The target is a KTSC domain-containing protein from Phyllobacteriaceae.

Target sequence: MPAPLPQRAPRLRGAVPRIRRQPIRSTSIHEVGYDPDTRMLDVKFIGGGLYRYADVPPFLHEALLIAPSPGRFVNERIRGRFGCHRIG

Starting nanobody, numbered sequentially along the chain: QVQLQESGGGLVQAGGSLRLSCAASGRTDNIVLMAWFRQTPGKEREFVAAIRIATDETLYADSVKGRLTISRGNAKNTVSLQMNVLKPDDTAVYYCAALSLRGSNIPRYWGQGTQVTVSS

Modelled complex:
């Protein structure tokens, strides 16, 4: 399983609304959080940063939760397709 | 508990078609998404297609878009995968999967798989 490549994203400045995250079984992703009202998806990478993706449909969050390889899913379906800020 | 049963696999010539079906039974009220994955020997399962039960929104892997179509089946709690213009690279065991939500519990379920073999 290839790990996701490091993502270059601007840091988000100022107060950042918190999204509750849950652990996920993955070799590359530690935690995932999603707020269906704001459609923001947080991904905390193992050994890496915390990234917030904007305008992520609820369906993609659900698909990420079922994916047998969450890291591959993020790499193929999320990365580069949604606005992204590093928040931690 | 949710049980998933796939059917419809088999042997088909390249360019041909197959229709897979997956029926969910048990405690199906909380299923939010059903999906198809596939696996070839020595490789990890890969995503093929998913359908959101409440809205019929669909999502496809880029490699299958335009050739494979996921839809709700005729029977309750059933989804189908219409597979057209099949290629030898589509040869795999196809697994049905379901994602349930019960409060903060997010269990996922897998079927036993059905073999699809596409000969050249």
């Amino acid at each position: 399983m290839p790990a996701p490549l490091p993502q270059r994203a601007p840091r988000l400045r100022g107060a950042v609304p918190r999204i509750r995250r849950q652990p996920i079984r993955s070799t590359s992703i530690h935690e995932v959080g999603y707020d269906p009202d704001t459609r923001m998806l947080d991904v905390k990478f193992i050994g890496g940063g915390l990234y917030r993706y904007a305008d992520v449909p609820p369906f993609l969050h659900e698909a990420l939760l079922i994916a047998p390889s969450p890291g591959r899913f993020v790499n193929e379906r999320i990365r580069g397709r949604f606005g992204c800020h590093r928040i931690g | 508990q949710v049980q998933l049963q796939e059917s419809g696999g088999g042997l088909v010539q390249a360019g041909g078609s197959l229709r897979l079906s997956c029926a969910a039974s048990g405690r199906t009220d909380n299923i939010v998404l059903m999906a198809w994955f596939r696996q070839t020997p020595g490789k990890e399962r890969e995503f093929v297609a998913a359908i959101r039960i409440a809205t019929d929104e669909t999502l496809y892997a880029d490699s299958v878009k335009g050739r494979l179509t996921i839809s709700r089946g005729n029977a309750k709690n059933t989804v189908s995968l219409q597979m057209n213009v099949l290629k030898p690279d589509d040869t795999a065991v196809y697994y049905c999967a379901a994602l349930s939500l019960r409060g903060s519990n997010i269990p996922r379920y897998w079927g036993q798989g059905t073999q699809v073999t596409v000969s050249s």

Every structure and binding outcome described here is computed, not measured.

The first design combines I51R, R52I and E57P in the binder's CDR2 with L99I in CDR3. Originally, I51, R52 and E57 touch target F59, R52 forms a salt bridge with target E62, and L99 lies against target E62, L65 and I66. The variant is predicted to lower affinity. It cannot be placed reliably on the target, and no single mutation can be blamed.

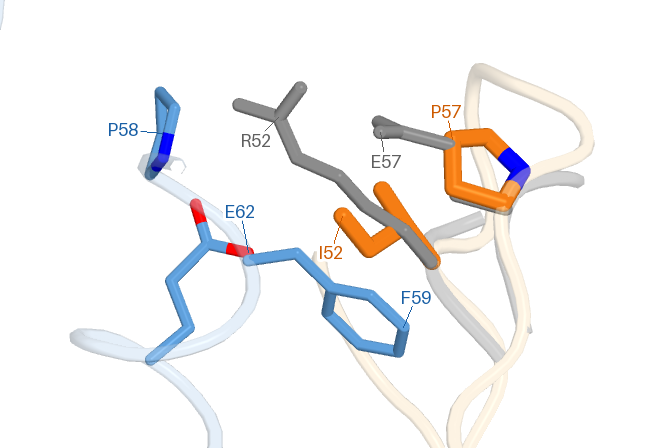
R52I and E57P laid onto the parent's pose near target P58, F59 and E62, with old side chains gray, new ones orange and target residues blue. In every panel, a dashed line is a polar contact in that particular model; the description keeps to bonds found in a majority of the models.

The next design makes R52K, E57L, A98T and I106T. Binder R52 and E57 again start beside target F59, while in CDR3, A98 grazes target I66 and I106 meets target L65. This set underperforms the parent sequence in the predictions. Its placement is uncertain, though threonine at 106 plausibly offers the target leucine less nonpolar surface.

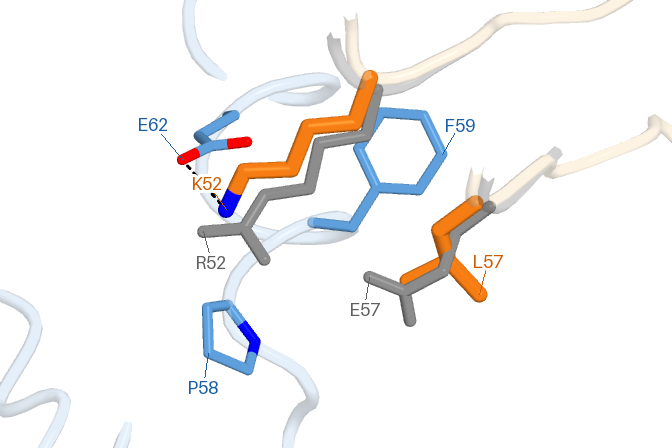
R52K and E57L near target P58, F59 and E62.

Now come V32N and L33V in CDR1, with R52H and R108L. Binder L33 spans F59, E62, A63 and I66 on a target helix, and R52 pairs with target E62. V32 brushes that glutamate, and R108 brushes target L65 and I66. Introducing these mutations is expected to reduce binding. No dependable complex emerges, but shortening the centrally placed L33 is one possible cause.

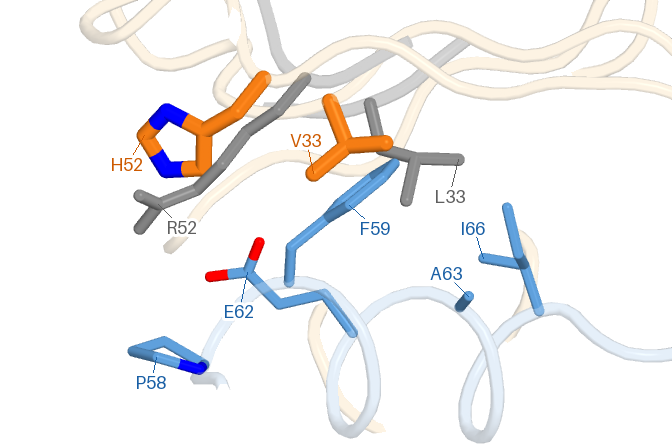
L33V and R52H near target P58, F59, E62, A63 and I66.

I106F changes only the CDR3 isoleucine resting on target L65. The mutation boosts predicted affinity, and this design becomes the parent sequence. F106 keeps L65 and also reaches target H61, although binder D62 loses its salt bridge with target R77. The broad ring probably covers this part of the helix better.

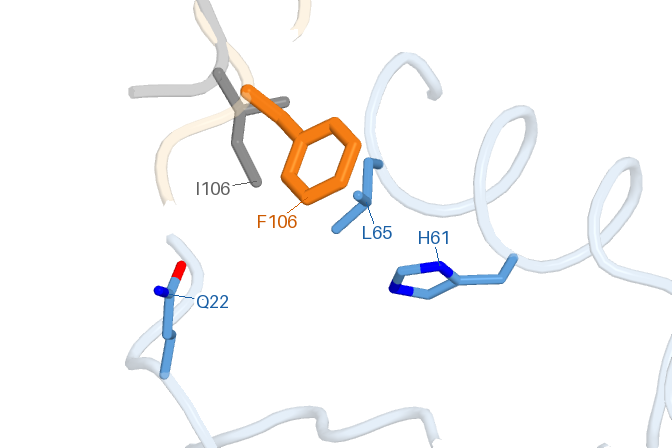
I106F near target Q22, H61 and L65.

L33D and I51Y alter the binder leucine spanning target F59 to I66 and the isoleucine at the edge of F59. With this pair, the binder is modelled to bind far more loosely. Its position on the target is unresolved. Aspartate would put a charge against nonpolar side chains and beside target E62, a likely penalty, though the tyrosine may contribute.

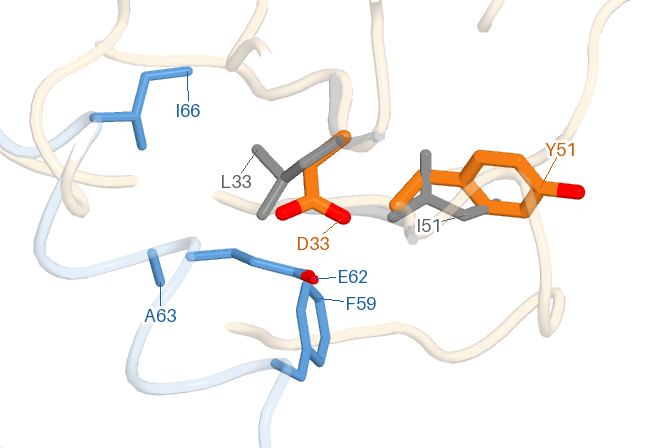
L33D and I51Y laid onto the parent's pose near target F59, E62, A63 and I66.

P107S replaces a CDR3 proline that has no lasting contact with the target. The variant is predicted to enhance affinity and is carried forward. S107 makes no lasting contact either, but neighboring F106 trades target H61 for target I24. Removing proline's backbone constraint may let the ring settle differently.

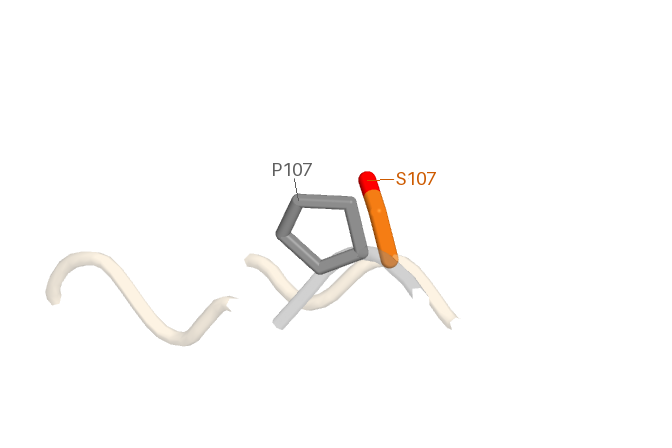
P107S, with no target residue close enough to be drawn.

N30D and R52S change a CDR1 residue off the interface and the arginine that touches target F59 and pairs with target E62. The computed result roughly matches the parent sequence, which is retained. D30 stays off the target, while S52 keeps F59 and gives up the salt bridge. That charge pair appears dispensable, perhaps because exposure to water limits its value.

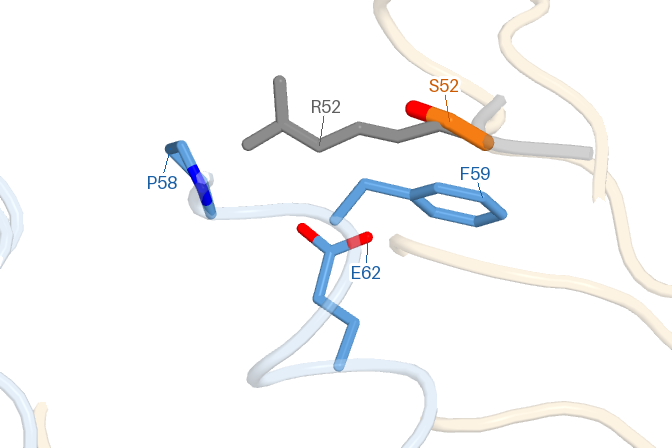
R52S near target P58, F59 and E62.

L33W enlarges the CDR1 leucine, which now lies against target F59, E62 and I66. Introducing tryptophan is expected to weaken binding sharply. The prediction no longer settles on a binding mode. Since this mutation stands alone, it suggests that hydrophobicity is not enough here, and that the indole is too bulky.

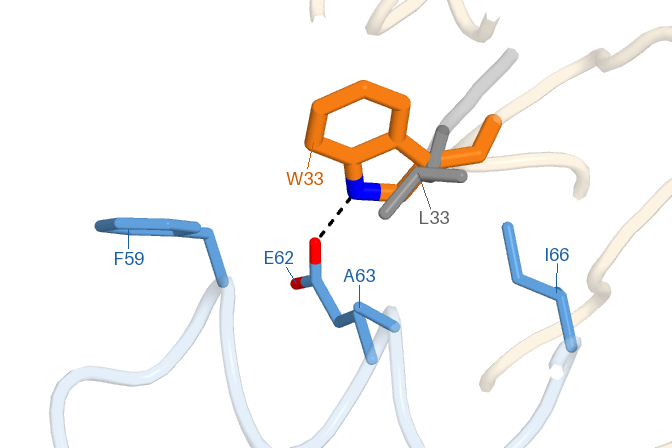
L33W near target F59, E62, A63 and I66.

The next design combines V32H, R52S, D56G and R108L. Binder V32 touches target E62, R52 contacts target F59 and E62, and D56 has no stable partner. R108 lies on target I66 and hydrogen bonds to the backbone of target A67. These mutations raise predicted affinity, and all four enter the parent sequence.

H32 now hydrogen bonds to E62, S52 keeps only F59, G56 stays clear and L108 just grazes I66. Binder F47 also gains target I66, and binder S104 gains target R20. Histidine may take over as the glutamate's polar partner, but its contribution is not isolated.

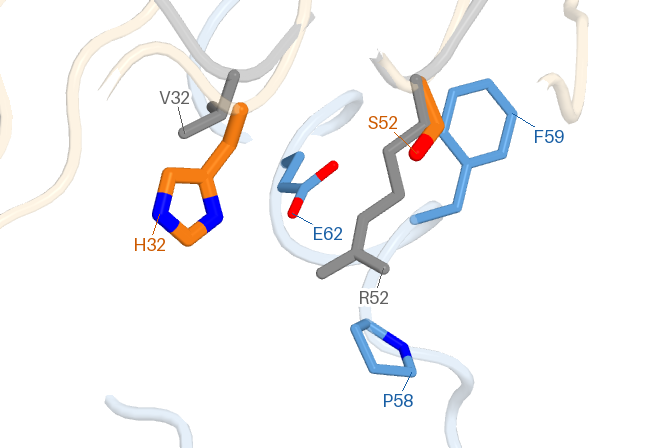
R52S and V32H near target P58, F59 and E62.

E57K reverses the charge of a CDR2 residue lying against target F59. With lysine in place, the binder is predicted to bind much more weakly. K57 still touches F59, and binder L101 gains target E62, so the contacts alone do not explain the drop. Repulsion from target arginines such as R77 is a reasonable guess.

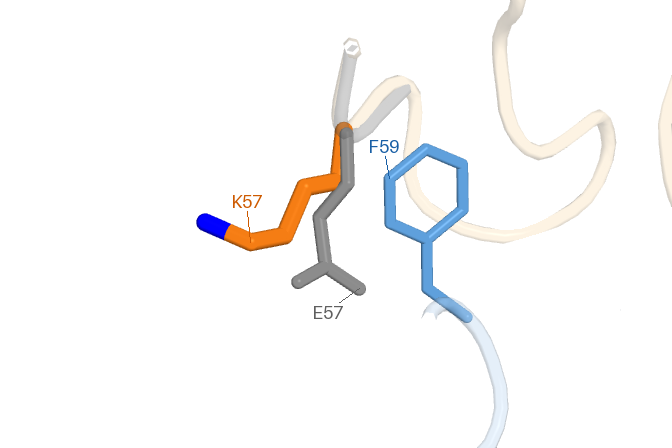
E57K beside target F59.

L59I, L99W, N105L and F106I come together. Binder L59 contacts target F59 and R77, and L99 contacts target E62, L65 and I66. N105 skims target Q22, and F106 sits against target I24 and L65. The variant is computed to lower affinity greatly and yields no trustworthy complex. Undoing the helpful F106 and crowding position 99 are both plausible causes.

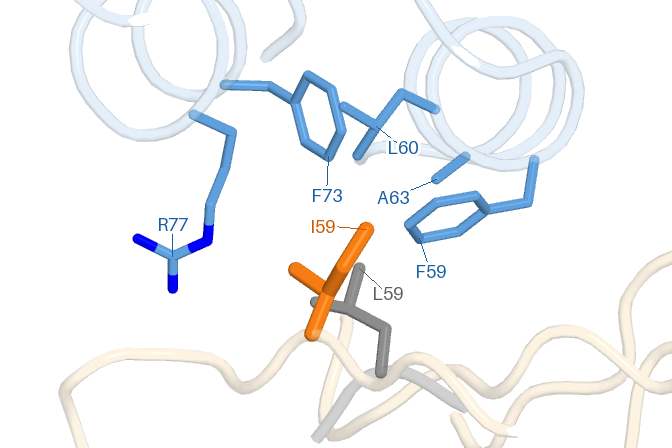
L59I near target F59, L60, A63, F73 and R77.

H32V, S107P and L108R restore starting residues, alongside G56S. In the parent sequence, H32 hydrogen bonds to target E62, L108 lightly touches target I66, and G56 and S107 have no regular partners. This set falls far below the parent in the predictions. R108 recovers its bond to the target A67 backbone, but V32 cannot hydrogen bond to E62 and binder F47 loses I66. The recovered bond apparently cannot offset those losses and the returning proline.

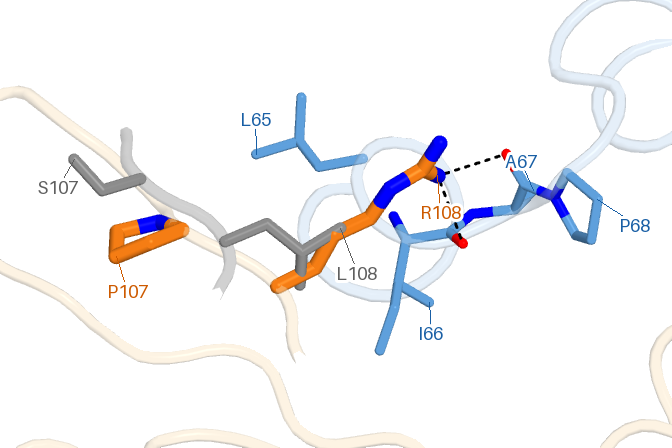
L108R and S107P near target L65, I66, A67 and P68.

N30D now appears alone, at a CDR1 position without sustained target contact. Introducing it should leave binding about intact, according to the prediction, and the parent sequence keeps N30. The aspartate also stays away from the target, which probably explains why the added charge matters little.

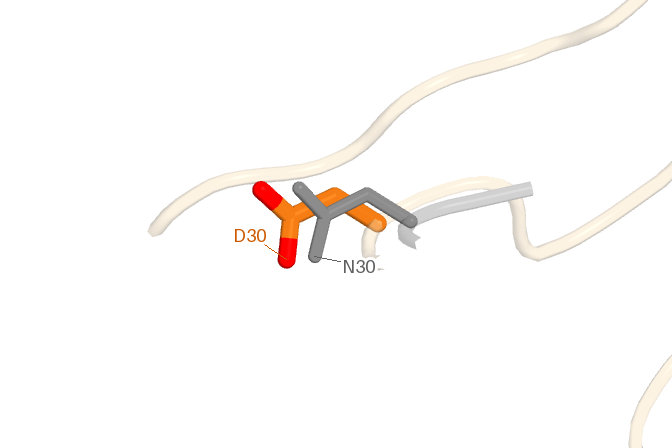
N30D, with no target residue near enough to be shown.

L59Q makes a polar residue of the CDR2 leucine touching target F59 and R77. The mutation compromises predicted affinity. Q59 retains F59 but loses R77, and binder H32 loses its hold on target E62. Leucine likely suits the aromatic ring and the arginine's aliphatic stem better, helping to seat the whole binder.

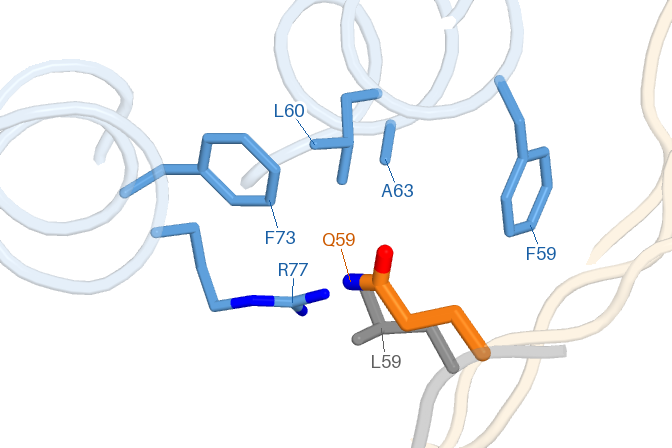
L59Q near target F59, L60, A63, F73 and R77.

S52N enlarges the CDR2 serine beside target F59. With this change, the binder is expected to bind more loosely. N52 keeps F59 and forms a hydrogen bond to target E62, while H32 loses its own. The two binder residues may compete for the glutamate, so a new hydrogen bond need not be a net gain.

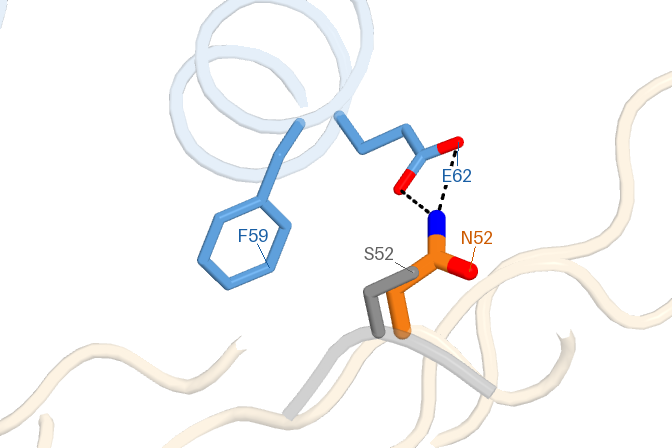
S52N near target F59 and E62.

E57N and L101Y change the binder glutamate on target F59 and a CDR3 leucine that skirts target E62 and L65. The variant is predicted to be strongly affinity-lowering. N57 keeps F59, Y101 makes only glancing contact with target H61, E62 and L65, and binder S104 loses target R20. Losing the negative charge at 57 would fit the lysine result, but the tyrosine could also be responsible.

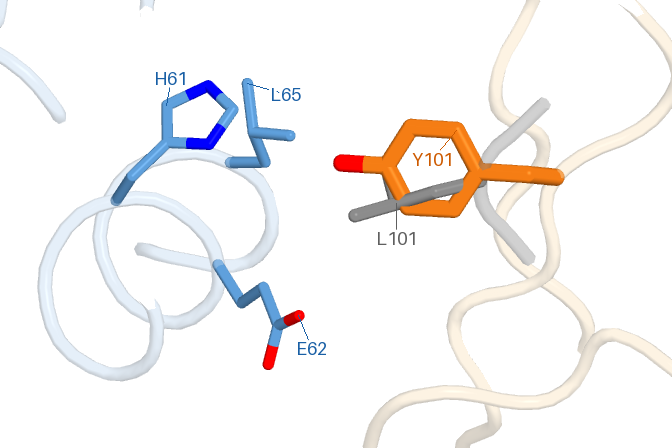
L101Y near target H61, E62 and L65.

S52L puts a larger, nonpolar side chain in place of the serine touching target F59. This design ranks far behind the parent sequence in the predictions, with no reliable docking. A branched side chain may crowd F59 and shield target E62 from water. The original arginine, though long, is flexible and could pair with that charge.

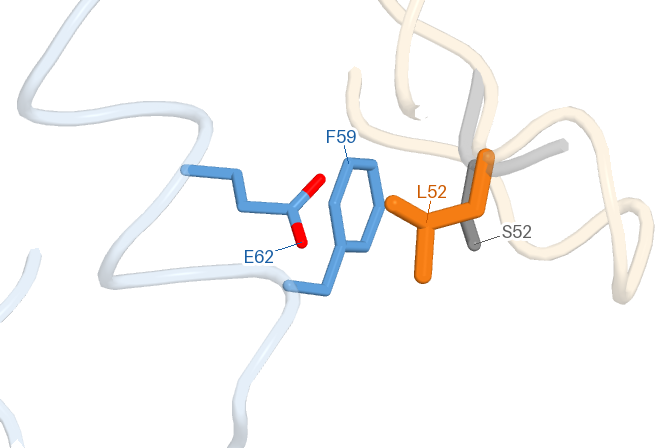
S52L near target F59 and E62.

L99P and L101F both alter CDR3, where L99 contacts target E62, L65 and I66, and L101 only skims E62 and L65. Introducing the pair is predicted to raise binding greatly, and both are kept. P99 retains only E62, while F101 rests firmly against target H61, E62 and L65.

Elsewhere, binder H32 gains target P58, L33 regains target A63, and E57 forms a salt bridge with target R77, although binder L59 leaves target F59. Proline may shape the loop so that the ring lies along the helix, but neither mutation is tested alone.

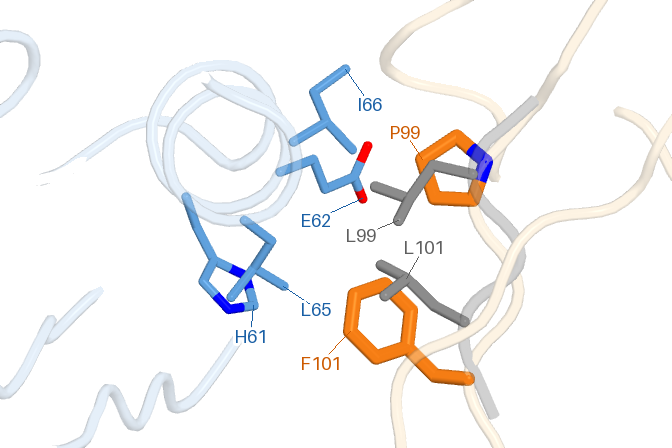
L101F and L99P near target H61, E62, L65 and I66.

This last design is the best overall, with a confidently modelled interface and far better predicted binding than the start. It carries V32H, R52S, D56G, L99P, L101F, I106F, P107S and R108L.

Final sequence: QVQLQESGGGLVQAGGSLRLSCAASGRTDNIHLMAWFRQTPGKEREFVAAISIATGETLYADSVKGRLTISRGNAKNTVSLQMNVLKPDDTAVYYCAAPSFRGSNFSLYWGQGTQVTVSS

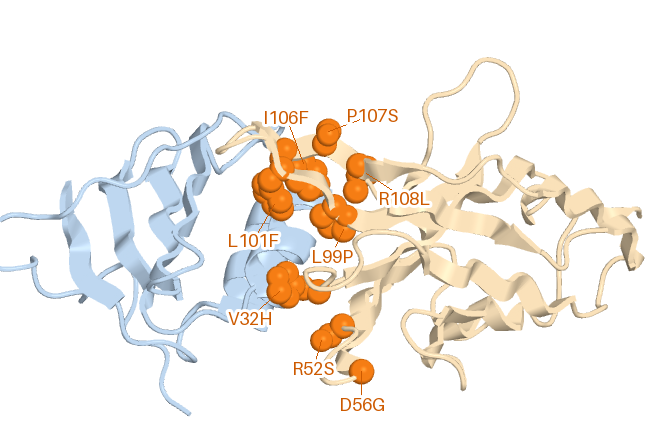
The final complex, with the target pale blue, the binder pale orange and side chains that differ from the start as orange spheres.

The predictions favor a binder that covers the target's helical face from P58 to I66 with well-fitted, largely nonpolar side chains. Leucine at binder position 33 spans target F59, E62, A63 and I66. Binder F101 and F106 share target L65, while F37, F47 and L108 gather around target I66. In CDR3, the favored loop has proline at 99, paired with F101, and serine at 107.

Around that core, the predictions favor histidine at binder position 32 beside target E62, a small serine at 52, glutamate at 57 facing target R77, and leucine at 59, which ends up against target A67 and F73. Binder E44 and D62 add salt bridges to target R25 and R72, though neither is tested by mutation. The changes to avoid are tryptophan and probably aspartate at 33, asparagine or leucine at 52, a positive charge at 57, and a polar side chain such as glutamine at 59.